Nanobody Design Against an Actinomycete Alpha/Beta Hydrolase

Target, an alpha/beta hydrolase from Actinomycetes, possibly a single domain: MVGGTDPADTVLVGHSIGGVNVLRLLETHDPDRDGRFAGAVLVATPARDVGYEALEEFFAAPLDWPRIRRAATSIRVLTAVDDPVLAPDPIEHVRTFATELGATATVTAGGAHFGATPDDHIELPEVVHLIRDCLTGPR

Starting nanobody: QVQLVESGGGLVQPRGSLRLSCAASGFTSKIPVMSWYRQAPGKEREMVSTINTKNGYTNYSDSVKGRFTISRDNAKNTVYLHMNSLKPEDTAVYYCNAYNFDDNPWGQGTQVTVSS

Structure prediction before any mutation:
Amino acid sequence: MVGGTDPADTVLVGHSIGGVNVLRLLETHDPDRDGRFAGAVLVATPARDVGYEALEEFFAAPLDWPRIRRAATSIRVLTAVDDPVLAPDPIEHVRTFATELGATATVTAGGAHFGATPDDHIELPEVVHLIRDCLTGPR
Amino acid sequence: QVQLVESGGGLVQPRGSLRLSCAASGFTSKIPVMSWYRQAPGKEREMVSTINTKNGYTNYSDSVKGRFTISRDNAKNTVYLHMNSLKPEDTAVYYCNAYNFDDNPWGQGTQVTVSS
């Protein structure tokens, strides 16, 4: 099989809708054939449709949490309490990821949607730390 | 194309009040979050207030809590910032911003000057 990056050396990172795309990618991944991804980092990511038209297609079918969980060794979440997109309860989504995926989370008081201003790049020290944590693999 | 036009700025005395408006046009879908930011000369642009247009949840910076109120009129696609108890340090250009997942347009800004 012709392939690219080895999943075991790969951490998937997604912000907001991009985080939901990561969940869908993991859902379709076959870890028995290709191995598990080292990890995934979900930044400001909704765990369900929160009523926005832009999110409807991403949540048209239920997420298969068991399949997602099998596809990555470590799943990490970064979410701000003051996230206006995930309001009123951004922590609801963290609970879902923890419960369904065994994810661990960094919850901050501030940071909003982590890139709500135009042309912002998300290169937060917290995200770099979470990527490294997935790659070093302590249980 | 989404366009945001701010209005309502001007010169006001300390402890005065002012209402800013941000009219939004050109959308094909609802904008999840609309916000007010401000920028004083020589300073970085800072968040003043946000409103979630779906559920009405609002947030305010500490510097304006209790003095400013954000609201939205869905029928007019307009967001307001009602500013009370104005101080000289509130002097800035006030910008409206919309977050629409892929597009974060800004208005051109409206000047608010609070005389000392």

The target site combines helical Pro84, Val85 and Pro90 with loop residues Val50 to Tyr52, Val81, Asp82, Ala87, Pro88, Ala112, His113, Gly115 and Ala116. The nanobody approaches it mainly through its three binding loops, CDR1 to CDR3. Numbering is sequential along each chain, with no antibody scheme.

Every structure and binding effect here is computed rather than measured. Each step mutates the current lead, initially the starting nanobody.

Problem 1. With lysine in place of Ser29, arginine in place of Lys54, glutamate in place of Tyr57 and phenylalanine in place of Tyr99, is the binder expected to keep, gain or lose binding?

Solution. It is likely to lose heavily, and no reliable pose emerges. Phenylalanine lacks the hydroxyl for Tyr99's hydrogen bond to target His113, and glutamate puts a charge where a ring lay against target Ala87. Either could contribute. The starting design remains the lead.

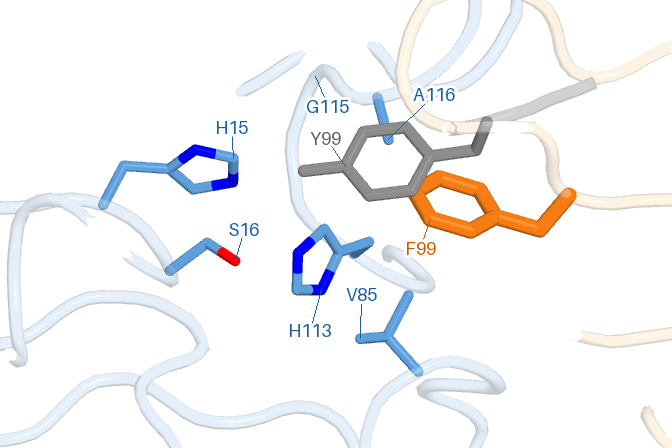
Phenylalanine in place of Tyr99 near target Val85 and His113, with the old side chain gray, the new orange and target residues blue. Dashes in these pictures mark polar contacts in a single prediction; the text follows the consensus of the predictions, so the two can differ.

Problem 2. Does alanine in place of Pro32, with serine in place of Asn104, make a weaker or stronger partner?

Solution. Stronger, the prediction suggests. Ala32 in CDR1 rests against target Tyr52 as proline did, and Ser104 in CDR3 still only grazes target Gly115 and Ala116. These contacts do not explain the gain. Both mutations enter the current lead.

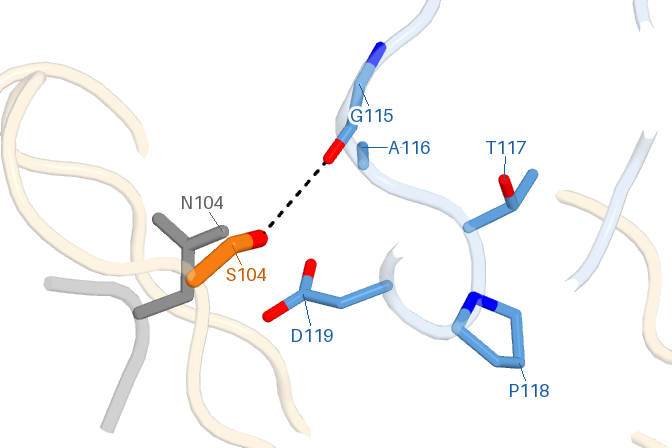
Serine in place of Asn104 near target Gly115 and Ala116.

Problem 3. Do alanine in place of Val33, glycine in place of Tyr57, leucine in place of Thr58 and aspartate in place of Asn100 weaken or strengthen the grip?

Solution. They strengthen the predicted grip, and all four carry forward. Ala33 keeps target Pro84 but releases Val85. Gly57 only skims target Ala87 and Pro88, Leu58 brushes Pro88, and Asp100 has no lasting contact.

The binder shifts, perhaps because smaller side chains give it room. Its framework residues Tyr37 and Met47 now meet target Asp82, Tyr37 through a hydrogen bond, and its Asn52 gains a bond to the target's Val85 backbone. These gains may outweigh losing Tyr99's bond to target His113 and Phe101's contacts with target Ile17 and Ala54.

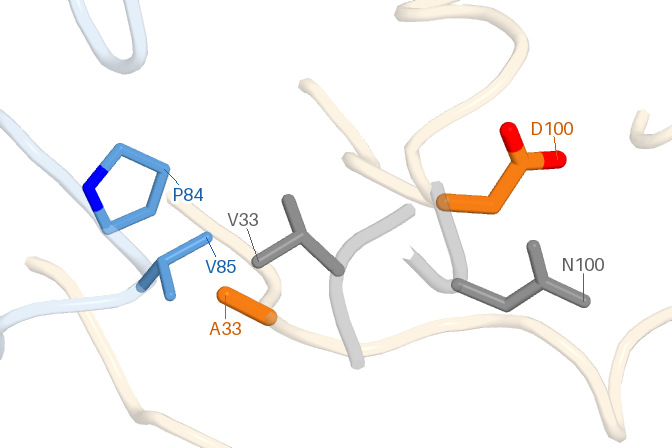
Alanine in place of Val33 and aspartate in place of Asn100, with target Pro84 and Val85.

Problem 4. Is binding expected to rise, hold or fall with glutamate in place of Lys54 and glycine in place of Asn55?

Solution. It is likely to fall sharply, with no dependable pose, so the lead stands. In CDR2, Lys54 lies against target Tyr52, while Asn55 hydrogen-bonds to the backbone of target Val50 and Ala87. Glycine has no side chain to offer, and glutamate reverses the neighbouring charge. Their effects cannot be separated.

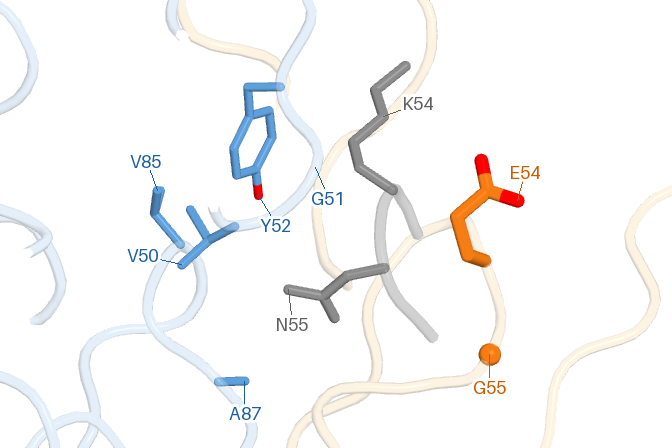
Glutamate in place of Lys54 and glycine in place of Asn55, overlaid on the earlier pose by target Val50, Tyr52 and Ala87.

Problem 5. Is the variant with tyrosine in place of Gly57 and threonine in place of Leu58 a weaker or stronger partner?

Solution. Weaker, by prediction, and the lead stays. The restored ring presses on target Ala87 and Pro88, while Thr58 loses touch. The binder moves, gaining contacts with target Leu55, Thr117 and Pro118 but losing hydrogen bonds to target Asp82 and the Val50 and Val81 backbone. This partial reversal suggests that Gly57 and Leu58, as a pair, contribute to step 3's gain.

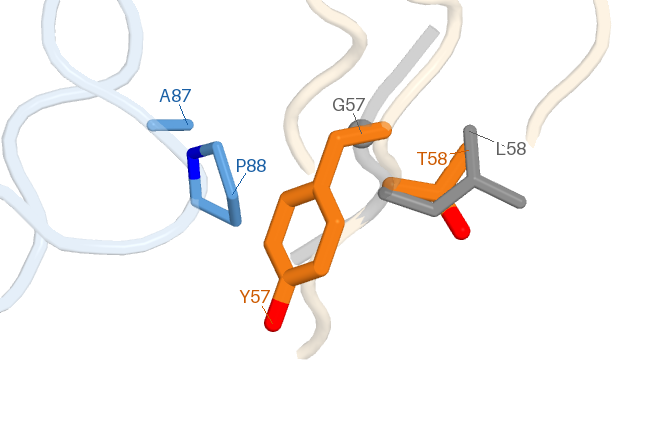
Tyrosine in place of Gly57 and threonine in place of Leu58 by target Ala87 and Pro88, with the old binder overlaid on the new pose.

Problem 6. What happens to the grip with proline in place of Asn55, asparagine in place of Gly57, leucine in place of Asp102 and valine in place of Asp103?

Solution. The modelled grip weakens greatly, no trustworthy pose remains, and the lead is kept. Both aspartates only graze target Ala116, so the CDR2 mutations look more suspect. Proline cannot donate Asn55's hydrogen bonds, and it constrains the loop.

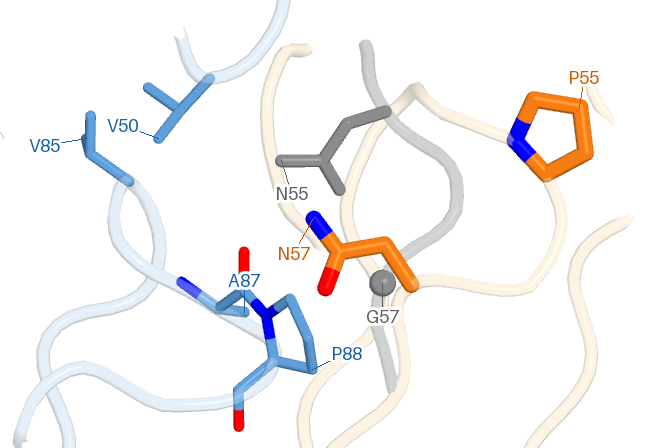
Proline in place of Asn55 and asparagine in place of Gly57, overlaid on the earlier pose by target Val50, Ala87 and Pro88.

Problem 7. Should we expect binding to be kept, gained or lost with tyrosine in place of Ala33, lysine in place of Leu58, tyrosine in place of Asn59 and tryptophan in place of Phe101?

Solution. A large loss is predicted, without a credible pose, and the lead holds. Ala33 sits against target Pro84, Asn59 bonds to the target's Val81 backbone, and Phe101 fits among target Tyr52, Val85 and His113. Enlarging all three may crowd the interface.

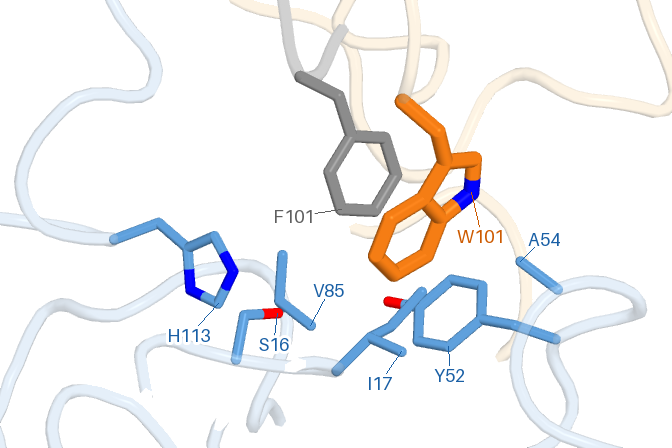
Tryptophan in place of Phe101 near target Tyr52, Val85 and His113.

Problem 8. Do methionine in place of Ala32, isoleucine in place of Asn55, phenylalanine in place of Tyr99 and arginine in place of Phe101 make a weaker or stronger partner?

Solution. Far weaker, as computed, so none is retained. Phe99 preserves tyrosine's contacts, and Met32 even adds a backbone bond to target Tyr52 and contact with Val85. However, Arg101 leaves phenylalanine's largely nonpolar niche and merely brushes target Ala116. Ile55 touches target Val50 and Ala87 without hydrogen-bonding, and binder Asn52 loses its bonds to the target backbone. The added packing seems not to compensate.

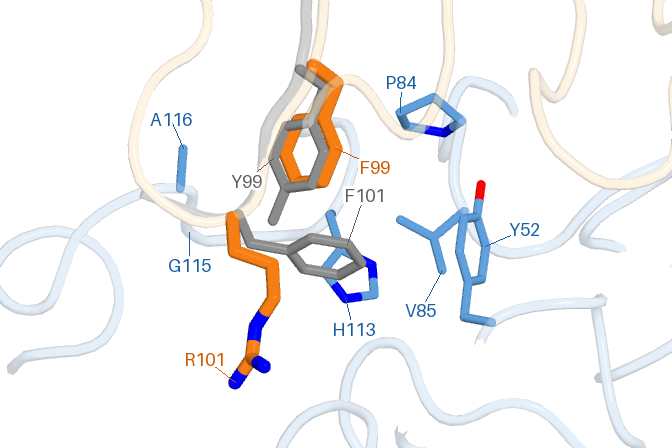
Phenylalanine in place of Tyr99 and arginine in place of Phe101 near target Tyr52, Val85, His113 and Ala116.

Problem 9. Do isoleucine in place of Ala32, methionine in place of Asn52, glutamine in place of Tyr99 and methionine in place of Phe101 loosen or tighten the grip?

Solution. They loosen the predicted grip severely, leaving no convincing pose and the lead unchanged. Binder Asn52 hydrogen-bonds to target Tyr52 and the Pro84 and Val85 backbone, which methionine cannot imitate. Both CDR3 rings covering target Val85 and His113 also disappear, so several causes are plausible.

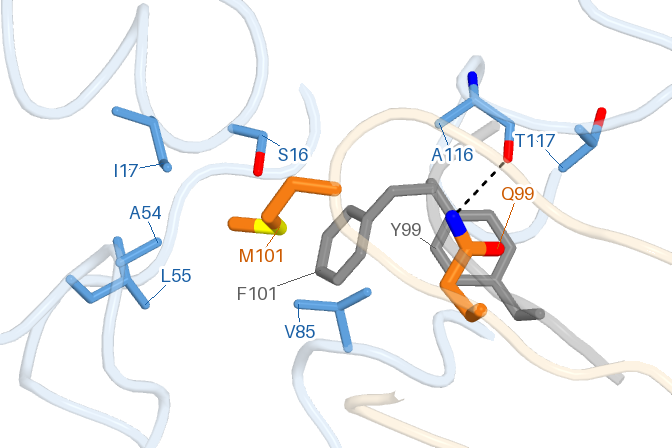
Methionine in place of Phe101 and glutamine in place of Tyr99 near target Ile17, Val85 and Ala116.

Problem 10. Is the variant with leucine in place of Phe101 and isoleucine in place of Asp103 expected to keep, gain or lose binding?

Solution. It is likely to lose binding, and the lead stays. Ile103 grazes target Ala116 just as aspartate does. Leu101 gives up target Val85 and His113, only skimming Tyr52 and Ala116. Hydrophobicity alone seems insufficient here, and phenylalanine's reach and flat shape probably matter.

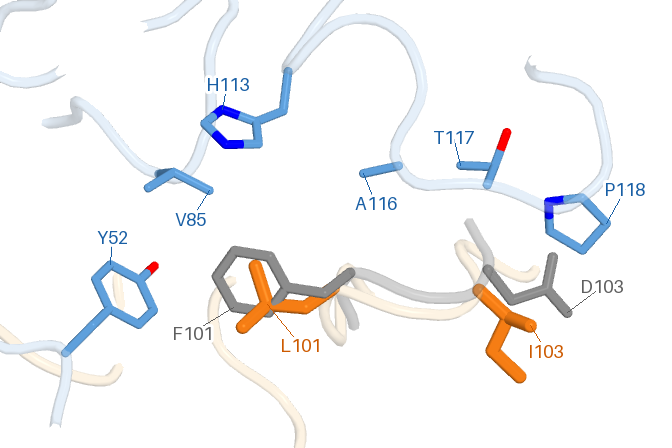
Leucine in place of Phe101 and isoleucine in place of Asp103 near target Tyr52, Val85, His113 and Ala116.

Problem 11. Does methionine in place of each of Ala33, Asn52, Lys54 and Ser104 give a weaker or stronger partner?

Solution. Much weaker, the model indicates, with no reliable pose to displace the lead. Binder Asn52's hydrogen-bonding amide is again gone, and a long chain at position 33 may not fit against target Pro84.

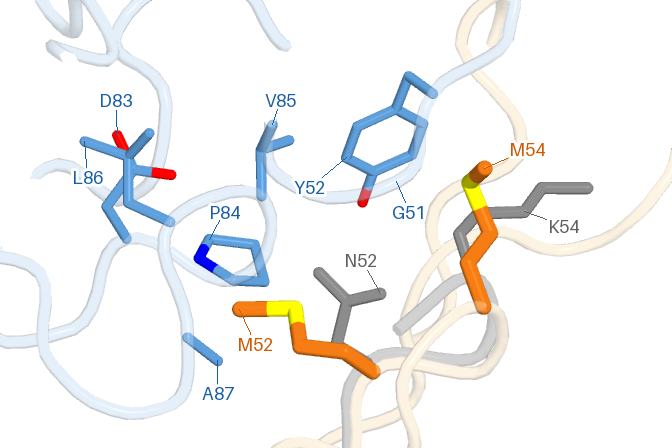
Methionine in place of Asn52 and Lys54, overlaid on the earlier pose by target Tyr52, Pro84 and Val85.

Problem 12. How does the grip respond to leucine in place of Asn52 and glutamate in place of Asp103?

Solution. It is predicted to weaken drastically, with no dependable pose, and the lead continues. The mutation at 103 is conservative and peripheral, which points toward binder position 52. Leucine resembles asparagine in shape but cannot hydrogen-bond to the target's backbone, so polarity appears to matter.

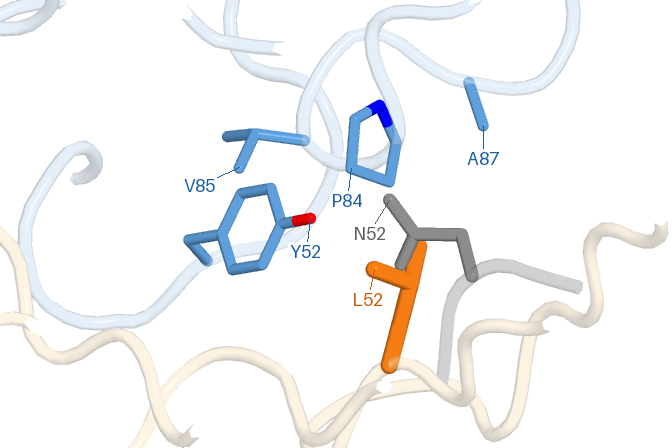
Leucine in place of Asn52 near target Tyr52, Pro84 and Val85.

Problem 13. Is binding expected to hold, rise or fall with serine in place of Gly57, isoleucine in place of Leu58, tyrosine in place of Phe101 and asparagine in place of Ser104?

Solution. A steep fall is likely, so the lead is kept. Ser57 settles on target Ala87 and Pro88, Ile58 loses contact, and Asn104 meets target Ala116. Tyr101 trades target Val85 and His113 for Ile17 and a backbone bond to Tyr52. The binder shifts, losing its hold on target Asp82 and Asn55's bond to target Val50. As in step 5, filling position 57 accompanies a less favorable pose, though other mutations may share the cause.

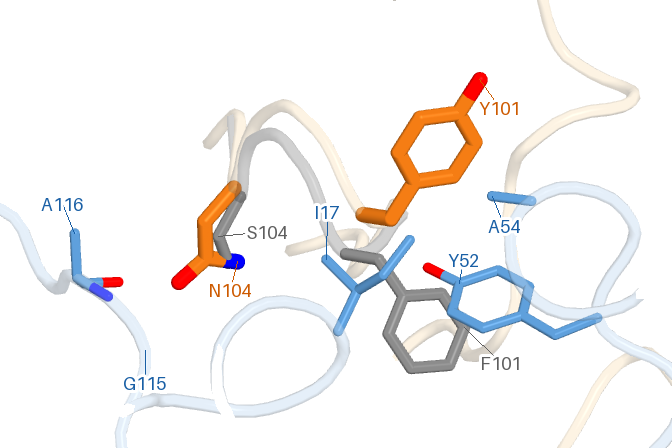
Tyrosine in place of Phe101 and asparagine in place of Ser104 near target Ile17, Tyr52 and Ala116, with the old binder overlaid on the new pose.

Problem 14. Is the binder a weaker or stronger partner with methionine in place of Ser35, isoleucine in place of Asn52, threonine in place of Lys54 and tryptophan in place of Tyr99?

Solution. Far weaker, by prediction, with no credible pose, and the lead stands. Isoleucine cannot supply binder Asn52's hydrogen bonds. Ser35 brushes target Pro84 and Tyr99 lies against it, so enlarging both may also cause crowding.

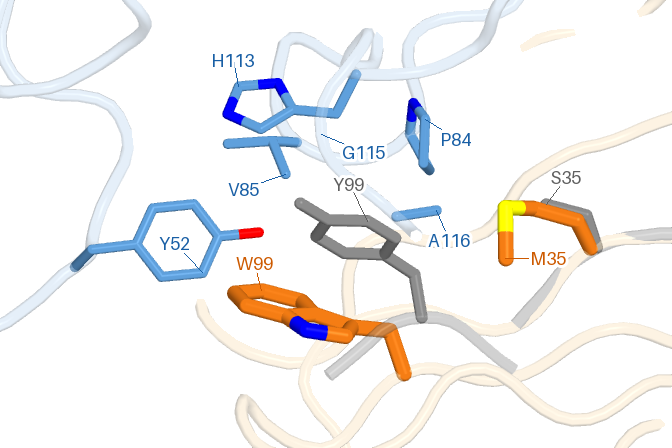
Tryptophan in place of Tyr99 and methionine in place of Ser35, overlaid on the earlier pose by target Pro84, Val85 and His113.

Problem 15. Do histidine in place of Asn52, tyrosine in place of Lys54, lysine in place of Gly57 and phenylalanine in place of Asp103 weaken or strengthen the grip?

Solution. They greatly weaken the computed grip and yield no trustworthy pose, so the lead remains. Histidine can hydrogen-bond, but its ring may not reproduce asparagine's geometry against target Pro84 and Val85. Extra bulk at binder positions 54 and 57 could also interfere.

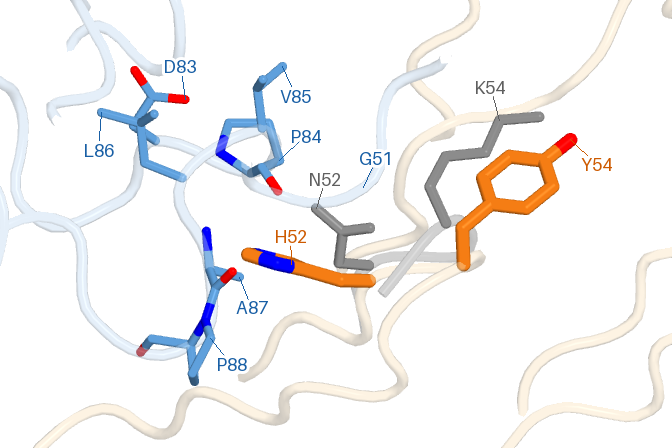
Histidine in place of Asn52 and tyrosine in place of Lys54, overlaid on the earlier pose by target Gly51, Pro84 and Val85.

Problem 16. With arginine in place of Asn52 and serine in place of Asn59, is the binder expected to keep, gain or lose binding?

Solution. It is likely to lose a great deal, with no convincing pose, and the lead holds. Both replacements are polar, but arginine may be too long for the backbone of target Pro84 and Val85, and serine too short to reach that of Val81.

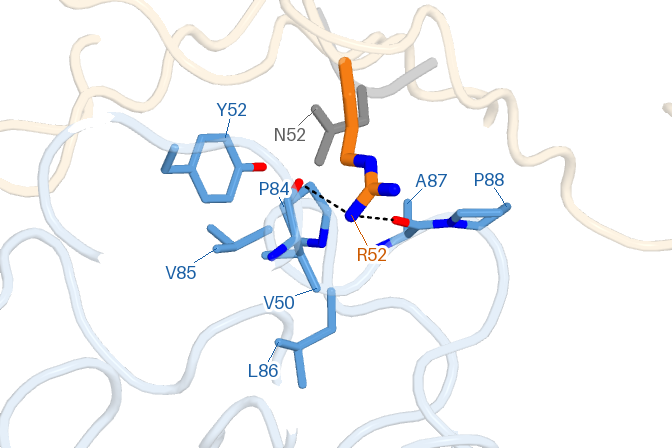
Arginine in place of Asn52 near target Tyr52, Pro84 and Val85.

Problem 17. Does tyrosine in place of Thr50, with asparagine in place of Tyr99, make a weaker or stronger partner?

Solution. Much weaker, the prediction says, and neither is retained. Tyr50 extends threonine's contact with target Pro84 to Asp82 and Ala87. Asn99 keeps only target Val85, giving up Pro84, His113 and Ala116. The binder shifts, separating Tyr37 and Met47 from target Asp82 and breaking Asn55's bond to target Val50. The new ring may wedge the framework away while the lost ring weakens CDR3's hold.

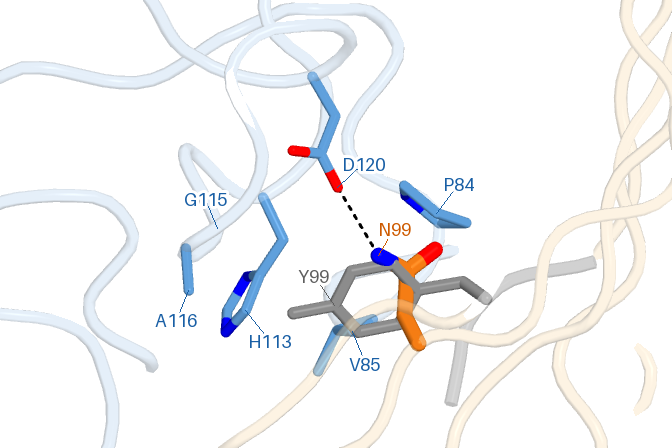
Asparagine in place of Tyr99 near target Pro84, Val85, His113 and Ala116.

The best design overall comes from step 3 and carries Ala32, Ala33, Gly57, Leu58, Asp100 and Ser104. It is predicted to bind far better than the start, with moderate confidence in the modelled interface.

Final nanobody: QVQLVESGGGLVQPRGSLRLSCAASGFTSKIAAMSWYRQAPGKEREMVSTINTKNGGLNYSDSVKGRFTISRDNAKNTVYLHMNSLKPEDTAVYYCNAYDFDDSPWGQGTQVTVSS

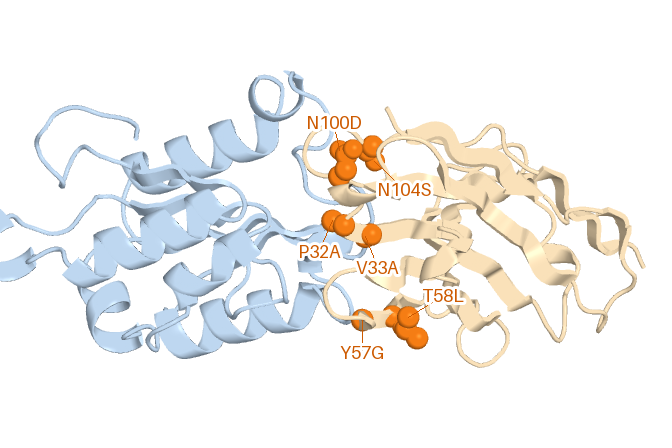
The final complex, with the target pale blue, the binder pale orange and side chains that differ from the start as orange spheres.

The predictions favor a binder that hydrogen-bonds to this target's exposed backbone through compact amides: Asn52 to target Pro84 and Val85, Asn55 to Val50 and Ala87, and Asn59 to Val81. They also favor aromatic rings over target Val85 and His113, supplied by Tyr99 and Phe101. Binder Ala32 and Lys54 rest on target Tyr52, and binder Ala33 and Thr50 on Pro84. Small residues at 32, 33 and 57 suit the preferred pose, in which framework Tyr37 and Met47 reach target Asp82.

The predictions argue against replacing those asparagines, exchanging Phe101 even for leucine, removing Tyr99's ring, or adding bulk that may pull the framework off target Asp82. Because every step combines mutations, these preferences for individual positions remain inferences.